Q: How does a binder grip a surface where greasy, aromatic side chains lie among acidic ones that would rather stay in water? That is the problem at this site on a head-tail joining protein from a viral metagenome.

The target is: MSEPAVLELELPLERFNMVAAGLQFVIGRPDTEEWLYLLWDKHFDEVLCRCGDMTARVKCVRVFYDDHIKLNKWRIELGKVIATENWGEANPVDIILESTVLG

The starting nanobody is: DVQLVESGGGLVQPGGSLRLSCAASESGYIIRNVAWYRQGPGEQRELVAVILDSGTTAYADSVKGRFTISRDNAKNMVYLLMSNLRPEDTAVYYCNRQSTGPWGQGTQVTVSS

A model of the two together, with the target as the first chain:
């Protein structure tokens, strides 16, 4: 009967589109006290990504700290997309192609 | 498996101070990311403070401003300085690299008048 544990993330449009399309598998976050407090020793079932009024709810595979890289040492691994809201006046293929060309 | 070994606990009066130490059981192991946890009588184990290899720290709200986690890389040690201790700080204290174990024996802290 417990509610799923949810990690909420704000994403820029390009990253959000990749997540919502099921094409982003890892999100990084910096080594700060705020992220350490939020992520250390926590279990999450889902990640709720936001960009403006759009949301994408995604399975959380795991969260870990990678001390072998220089930046964004917190790694949030994503699984399948569960649901999106307010995303999709364009189909995901069009959004992905536009994002890939621009970035 | 390398074991982290806790020490420095004891009996102290309210308002008192203690410093706990966390050391590796093997001389070749370098302590990196480490957290202190505590478990009071009949309670679940809870996070107290964490320090990363980068030096970044975080604290539970219940101990913020009273406890300080630190490291001495030359001695390969991590410490928890506990100040202004209260009876509710009474617990067995553990240091560990992650929350899933394995756990050491811990060190008992008892705050009582």
């Amino acid at each position: 009967m417990s509610e799923p544990a949810v990690l909420e993330l704000e994403l820029p449009l390009e990253r959000f589109n990749m997540v919502a399309a099921g094409l982003q598998f890892v999100i990084g976050r910096p080594d700060t006290e705020e992220w350490l407090y939020l992520l250390w020793d926590k279990h999450f079932d889902e990640v709720l990504c936001r960009c403006g009024d759009m949301t994408a709810r995604v399975k959380c595979v795991r969260v870990f700290y990678d001390d072998h890289i220089k930046l964004n040492k917190w790694r949030i691994e994503l699984g399948k997309v569960i649901a999106t809201e307010n995303w999709g006046e364009a189909n995901p293929v069009d959004i992905i192609l536009e994002s890939t060309v621009l970035g | 498996d390398v074991q982290l070994v806790e020490s420095g606990g004891g009996l102290v009066q309210p308002g008192g101070s203690l410093r706990l130490s966390c050391a590796a059981s093997e001389s070749g192991y370098i302590i990196r990311n480490v957290a202190w946890y505590r478990q009071g009588p009949g309670e679940q184990r809870e996070l107290v403070a964490v320090i990363l290899d980068s030096g970044t720290t975080a604290y539970a709200d219940s101990v913020k401003g009273r406890f300080t986690i630190s490291r001495d890389n030359a001695k390969n040690m991590v410490y928890l300085l506990m100040s202004n201790l209260r009876p509710e700080d009474t617990a067995v204290y553990y240091c560990n690299r992650q929350s899933t174990g394995p756990w050491g024996q811990g060190t008992q802290v008892t705050v009582s008048s």

A: It has to cover the nonpolar parts while accommodating the charges. All structures and outcomes here come from computer prediction, with nothing measured in an assay. Residues are numbered sequentially along each chain, not by an antibody scheme.

Q: If Y59F goes into the binder's CDR2, is the complex more or less stable?

A: Y59 only grazes target Y37. The mutant is predicted to be about equally stable. F59 is just as peripheral, so the hydroxyl probably matters little. The starting design stays.

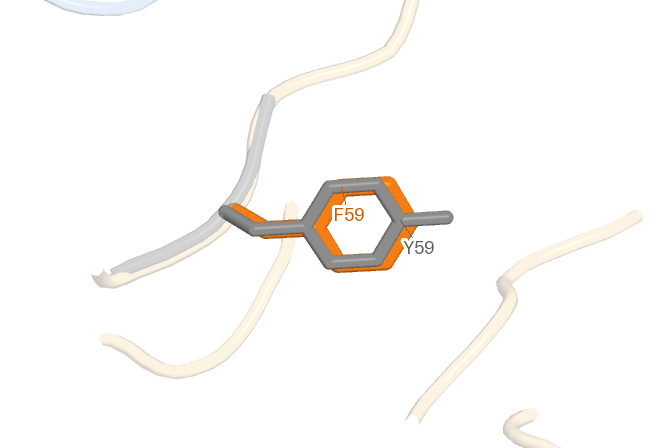
Y59F, with the old side chain gray and the new one orange; target residues are blue in close-ups, but none is near enough here. In every panel, a dashed line is a polar contact in that particular model; the discussion ignores those that don't recur across predictions.

Q: Are A35L, D53T and S54R together favourable or unfavourable for binding?

A: A35 in CDR1 rests on target W40. In CDR2, D53 has no steady contact and S54 hydrogen-bonds to target D31. The prediction is strongly unfavourable, with no reliable placement of the binder. Crowding by leucine or arginine is plausible, but no single change can be blamed. All are dropped.

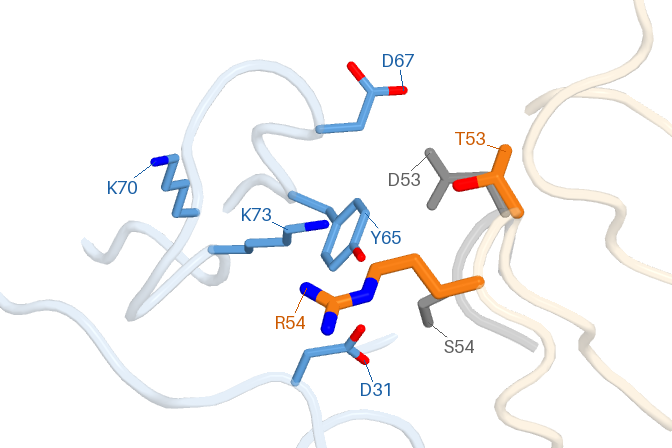
S54R and D53T, laid onto the earlier pose, with target D31, Y65, D67, K70 and K73.

Q: Is the A58M mutant worse at binding than the best design so far?

A: A58, in CDR2, lies against L36 and Y37 on a target helix. No, the mutant is predicted to be better, and A58M is kept. Methionine meets the same residues, and its longer, flexible side chain probably covers them more fully.

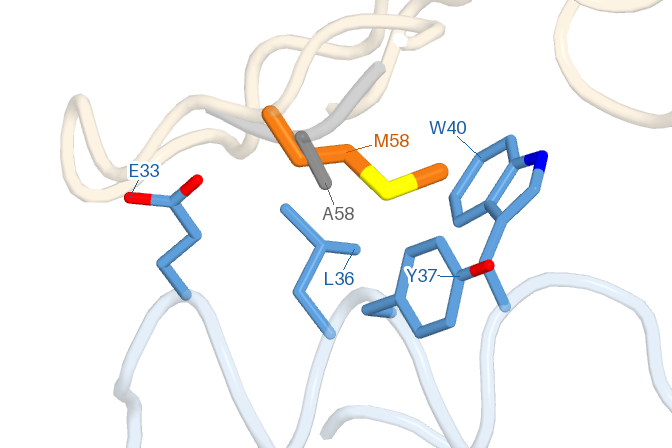
A58M beside target E33, L36, Y37 and W40.

Q: After L52G, does the binder hold the target more or less avidly?

A: L52, in CDR2, nestles against target L36, W40 and Y65. Far less avidly, the prediction suggests, and no dependable pose emerges. Removing the side chain likely leaves a hollow over this hydrophobic patch. Leucine stays.

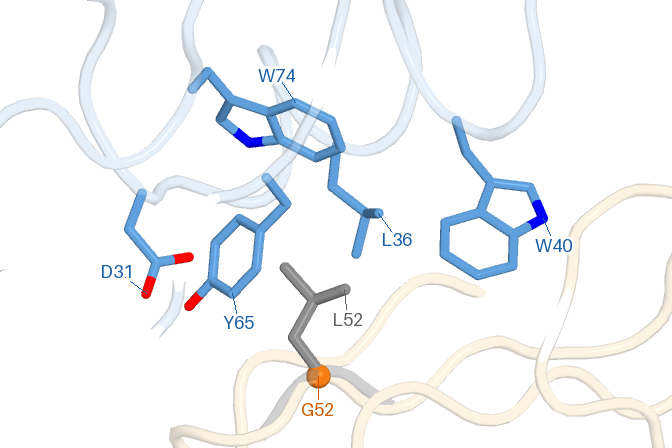
L52G, laid onto the earlier pose, with target D31, L36, W40, Y65 and W74.

Q: Could T56G cost the binder some of its grip?

A: T56, also in CDR2, hydrogen-bonds to target D31 and leans on target T32 and E33. Yes, the modelled grip loosens greatly, and the binding position becomes uncertain. Glycine presumably sacrifices packing and may make the loop too flexible, so it is rejected.

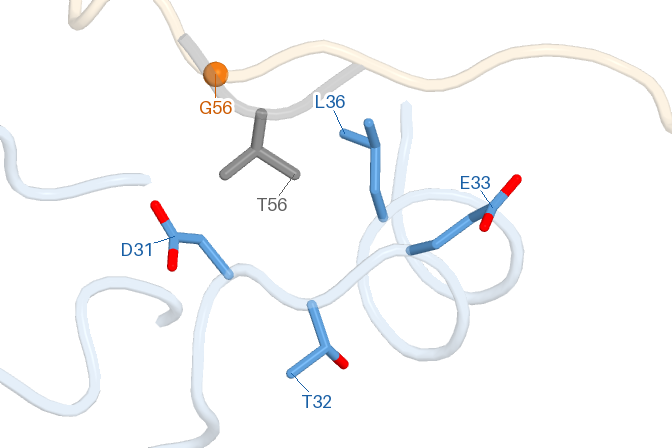
T56G with target D31, T32, E33 and L36.

Q: With R32D in CDR1, would the complex be more or less stable?

A: R32 lies against target D67 and forms a salt bridge with it. The complex is predicted to be less stable. The new aspartate puts a negative charge near that acid, making repulsion the likely cause. R32 stays.

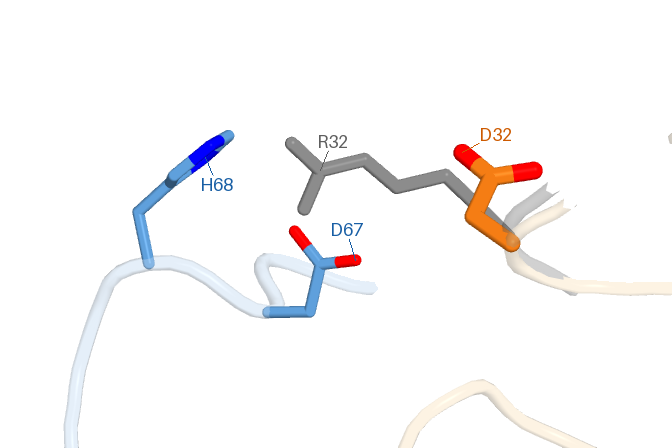
R32D with target D67 and H68.

Q: Is L52A favourable or unfavourable?

A: This shortens the leucine that touches target L36, W40 and Y65. It is computed to be very unfavourable, leaving no trustworthy pose, and is discarded. A methyl group seems too small to span the patch.

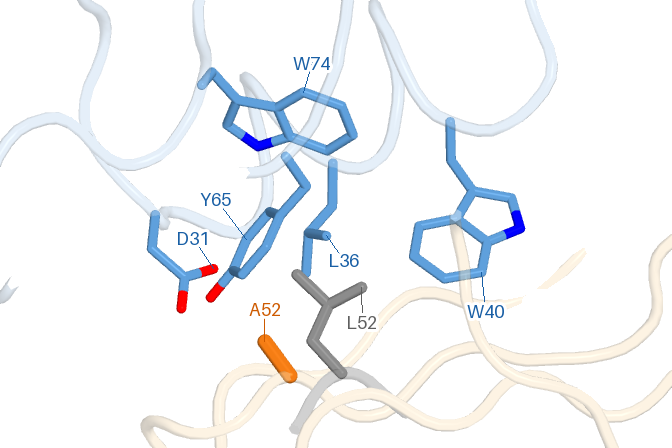
L52A with target D31, L36, W40, Y65 and W74.

Q: R32A removes the arginine paired with target D67. Does it bind worse than the best design so far?

A: No, they are predicted to be comparable, and R32 is retained. Alanine hardly reaches target D67, which suggests that the salt bridge adds little and that aspartate suffers mainly from its charge.

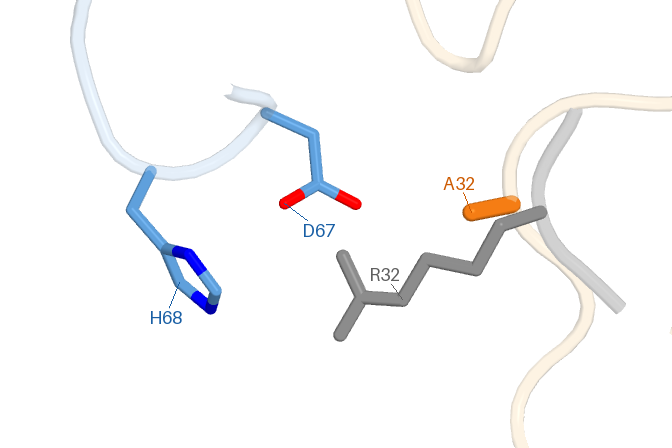
R32A with target D67 and H68.

Q: Does N33S make binding more or less avid?

A: N33, in CDR1, sits against target W40 and Y65. More avid, by prediction, so N33S joins A58M. Serine leaves target W40, keeps Y65, and hydrogen-bonds to D67 through both side chain and backbone. Binder R32 gains contact with target H68, while binder T56 shifts its hydrogen bond to the backbone of target D31 and loses target T32. The smaller residue may let the loop settle closer to the target.

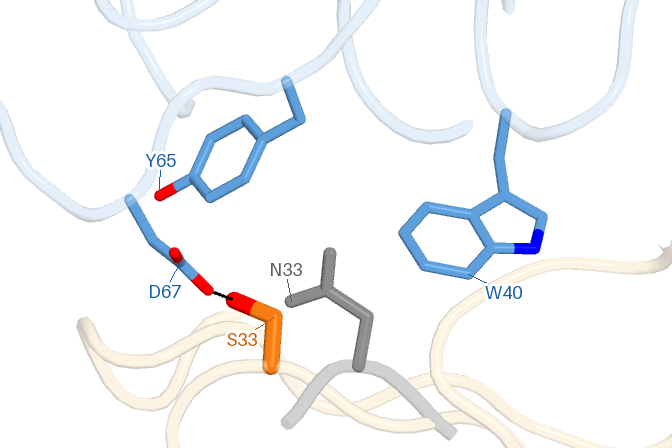
N33S with target W40, Y65 and D67.

Q: Could L52Y weaken the hold that leucine has on target L36, W40 and Y65?

A: Yes, the predicted hold weakens sharply, with no convincing bound arrangement. A rigid ring is probably too bulky for this space, and the change is dropped.

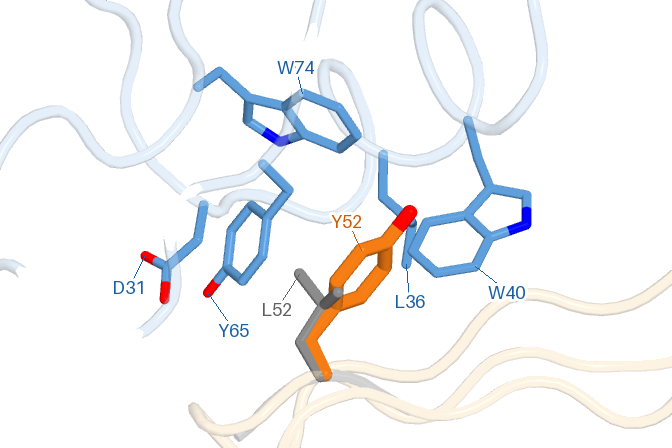
L52Y, laid onto the earlier pose, with target D31, L36, W40, Y65 and W74.

Q: If L52M replaces that same leucine on the hydrophobic patch, is the complex more or less stable?

A: Less stable in the prediction, so leucine remains. Methionine keeps those partners and reaches target D31, with added contacts from binder D53 to target Y65 and binder T56 to target T32. However, binder R32 loses a hydrogen bond to target H68, and binder S33 loses target Y65 and its backbone bond to target D67. The different shape may nudge CDR1 out of place.

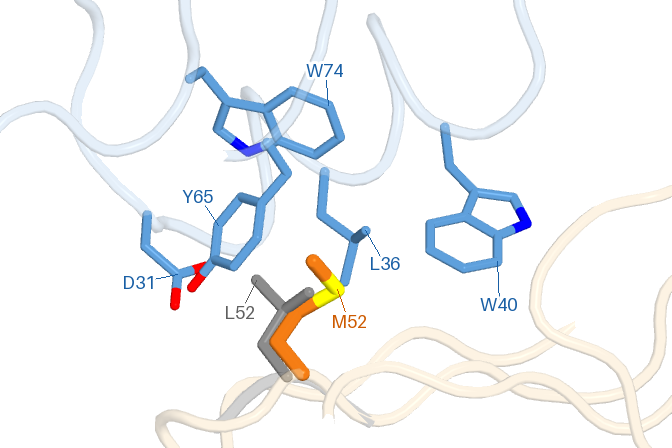
L52M with target D31, L36, W40, Y65 and W74.

Q: Is the combination of D53S, T56I and Q98R favourable or unfavourable?

A: D53 now touches target D67, hydrogen-bonds to target Y65 and forms a salt bridge with target K73, but lies near the like charge of target D31. T56 bonds to the backbone of target D31 and touches target E33. Q98, in CDR3, skims target W40 and D41.

The combination is predicted to be favourable, and all three are kept. S53 hydrogen-bonds to target D67, I56 covers target D31, T32 and E33, and R98 scarcely meets target D41. Binder S54 gains a bond to target Y65, while binder S33 loses its backbone bond. Less repulsion and broader packing could explain the gain, but the contributions cannot be separated.

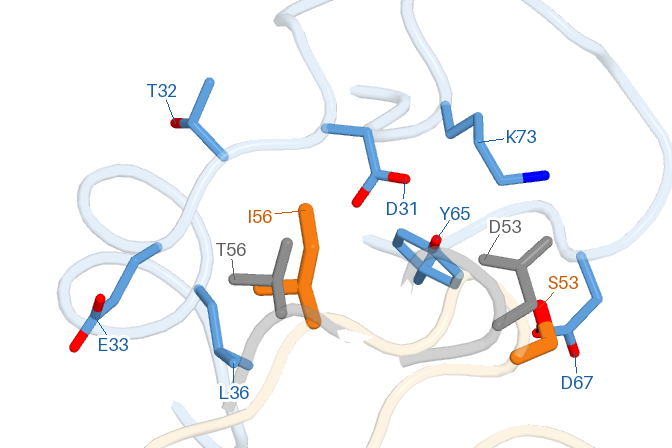
T56I and D53S with target D31, T32, E33, Y65, D67 and K73.

Q: Is L52N, a polar swap for the leucine on target L36, W40 and Y65, worse than the best design so far?

A: Yes, its predicted binding is far worse, and it is rejected. Asparagine bonds to target D31 and keeps Y65 but loses L36 and W40. Among other shifts, binder S33 loses its bond to target D67. Similar size apparently cannot replace hydrophobic character.

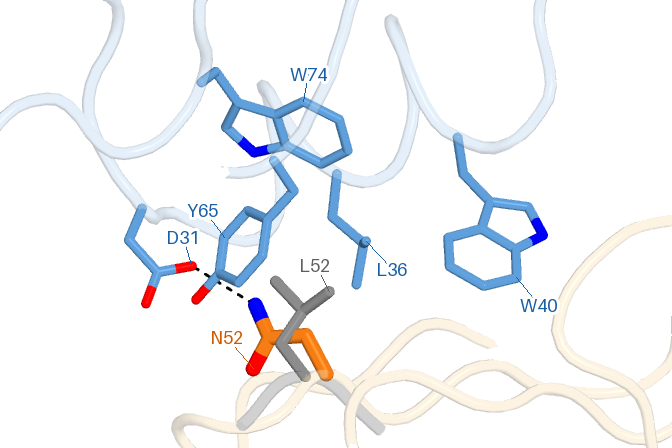
L52N with target D31, L36, W40, Y65 and W74.

Q: After S33F, S53A and M58Y, is binding more or less avid?

A: Both serines hydrogen-bond to target D67, and M58 lies across target L36, Y37 and W40. Binding is expected to be much less avid, and no clear pose is found. Lost hydrogen bonds, oversized rings or both could be responsible. None is kept.

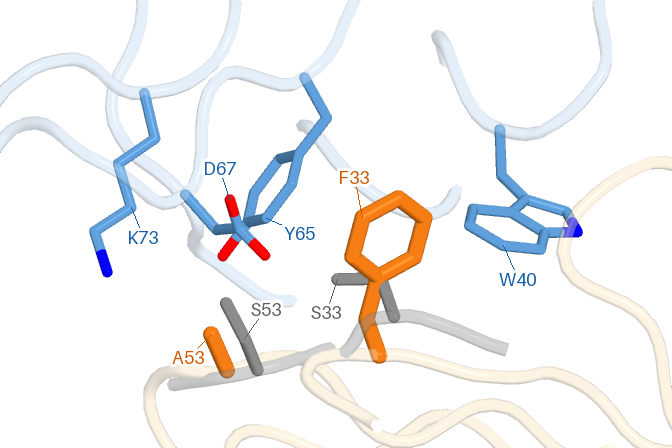
S33F and S53A with target W40, Y65, D67 and K73.

Q: Could S54N cost the binder some grip?

A: S54 hydrogen-bonds to target D31 and Y65. Yes, the computed grip loosens a great deal, so serine stays. Asparagine keeps only the bond to target D31. It may fit poorly, though the contacts alone do not explain so large a loss.

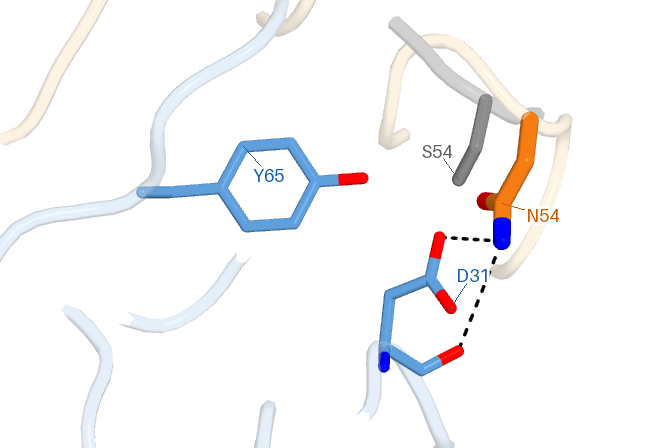
S54N with target D31 and Y65.

Q: Would V34N, S54T and M58R make the complex more or less stable?

A: V34, in CDR1, just brushes target W40; S54 links target D31 and Y65; M58 covers target L36, Y37 and W40. Much less stable, as modelled, and the set is dropped. N34 remains marginal, T54 loses target Y65 while touching K73, and R58 loses target W40. Binder R97 gains a bond to the backbone of target Y65, and binder S99 loses packing against target D41. A charge on the hydrophobic patch or the lost bond at 54 may contribute, but neither is isolated.

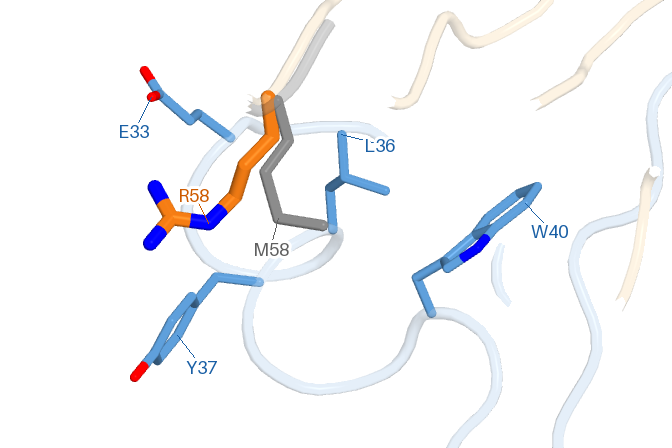
M58R with target E33, L36, Y37 and W40.

Q: Is S33R, replacing a serine bonded to target D67, favourable or unfavourable?

A: Unfavourable, according to the prediction, so S33 stays. Arginine touches target W40 and Y65, adds hydrogen bonds and forms a salt bridge with target D67. Yet binder V50 loses target L36, and the bond to target Y65 passes from binder S54 to S53. Its bulk may displace CDR2, outweighing the added contacts.

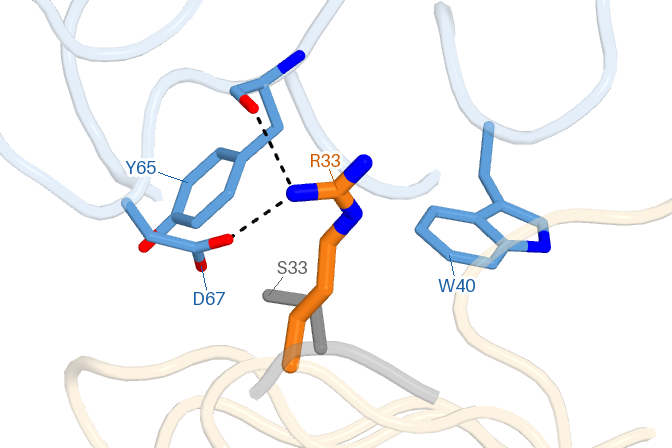
S33R with target W40, Y65 and D67.

Q: Which design is best overall?

A: The one carrying N33S, D53S, T56I, A58M and Q98R. It has a confidently modelled interface and is predicted to bind far better than the start.

Its sequence is: DVQLVESGGGLVQPGGSLRLSCAASESGYIIRSVAWYRQGPGEQRELVAVILSSGITMYADSVKGRFTISRDNAKNMVYLLMSNLRPEDTAVYYCNRRSTGPWGQGTQVTVSS

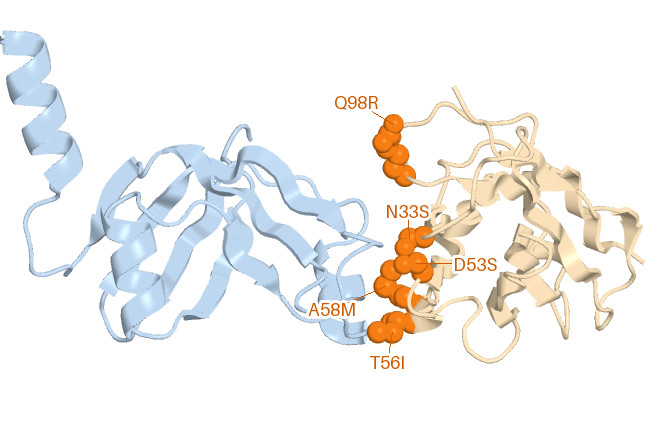
The final complex, target pale blue and binder pale orange, with side chains that differ from the start as orange spheres.

Q: What does this target want from a binder?

A: The predictions favour closely fitted hydrophobic cover over target L36, Y37, W40 and Y65. At binder position 52, leucine beats every smaller, larger, more flexible or polar replacement tried, and at 58 methionine beats alanine. Binder A35, Y37, L47 and V50 surround target W40, and binder Y37 and S99 bond to target D41, though none is tested alone.

Around that core, they favour serines at binder 33, 53 and 54, bonding to target D67, D31 and Y65, and a side chain at 56 that packs against target D31 to E33. The support for binder S53 and I56 is shared with R98.

They disfavour glycine at binder 56, arginine at 33, asparagine at 54 and an acid at 32. Near the target's acids, good fit and freedom from repulsion appear to matter more than salt bridges.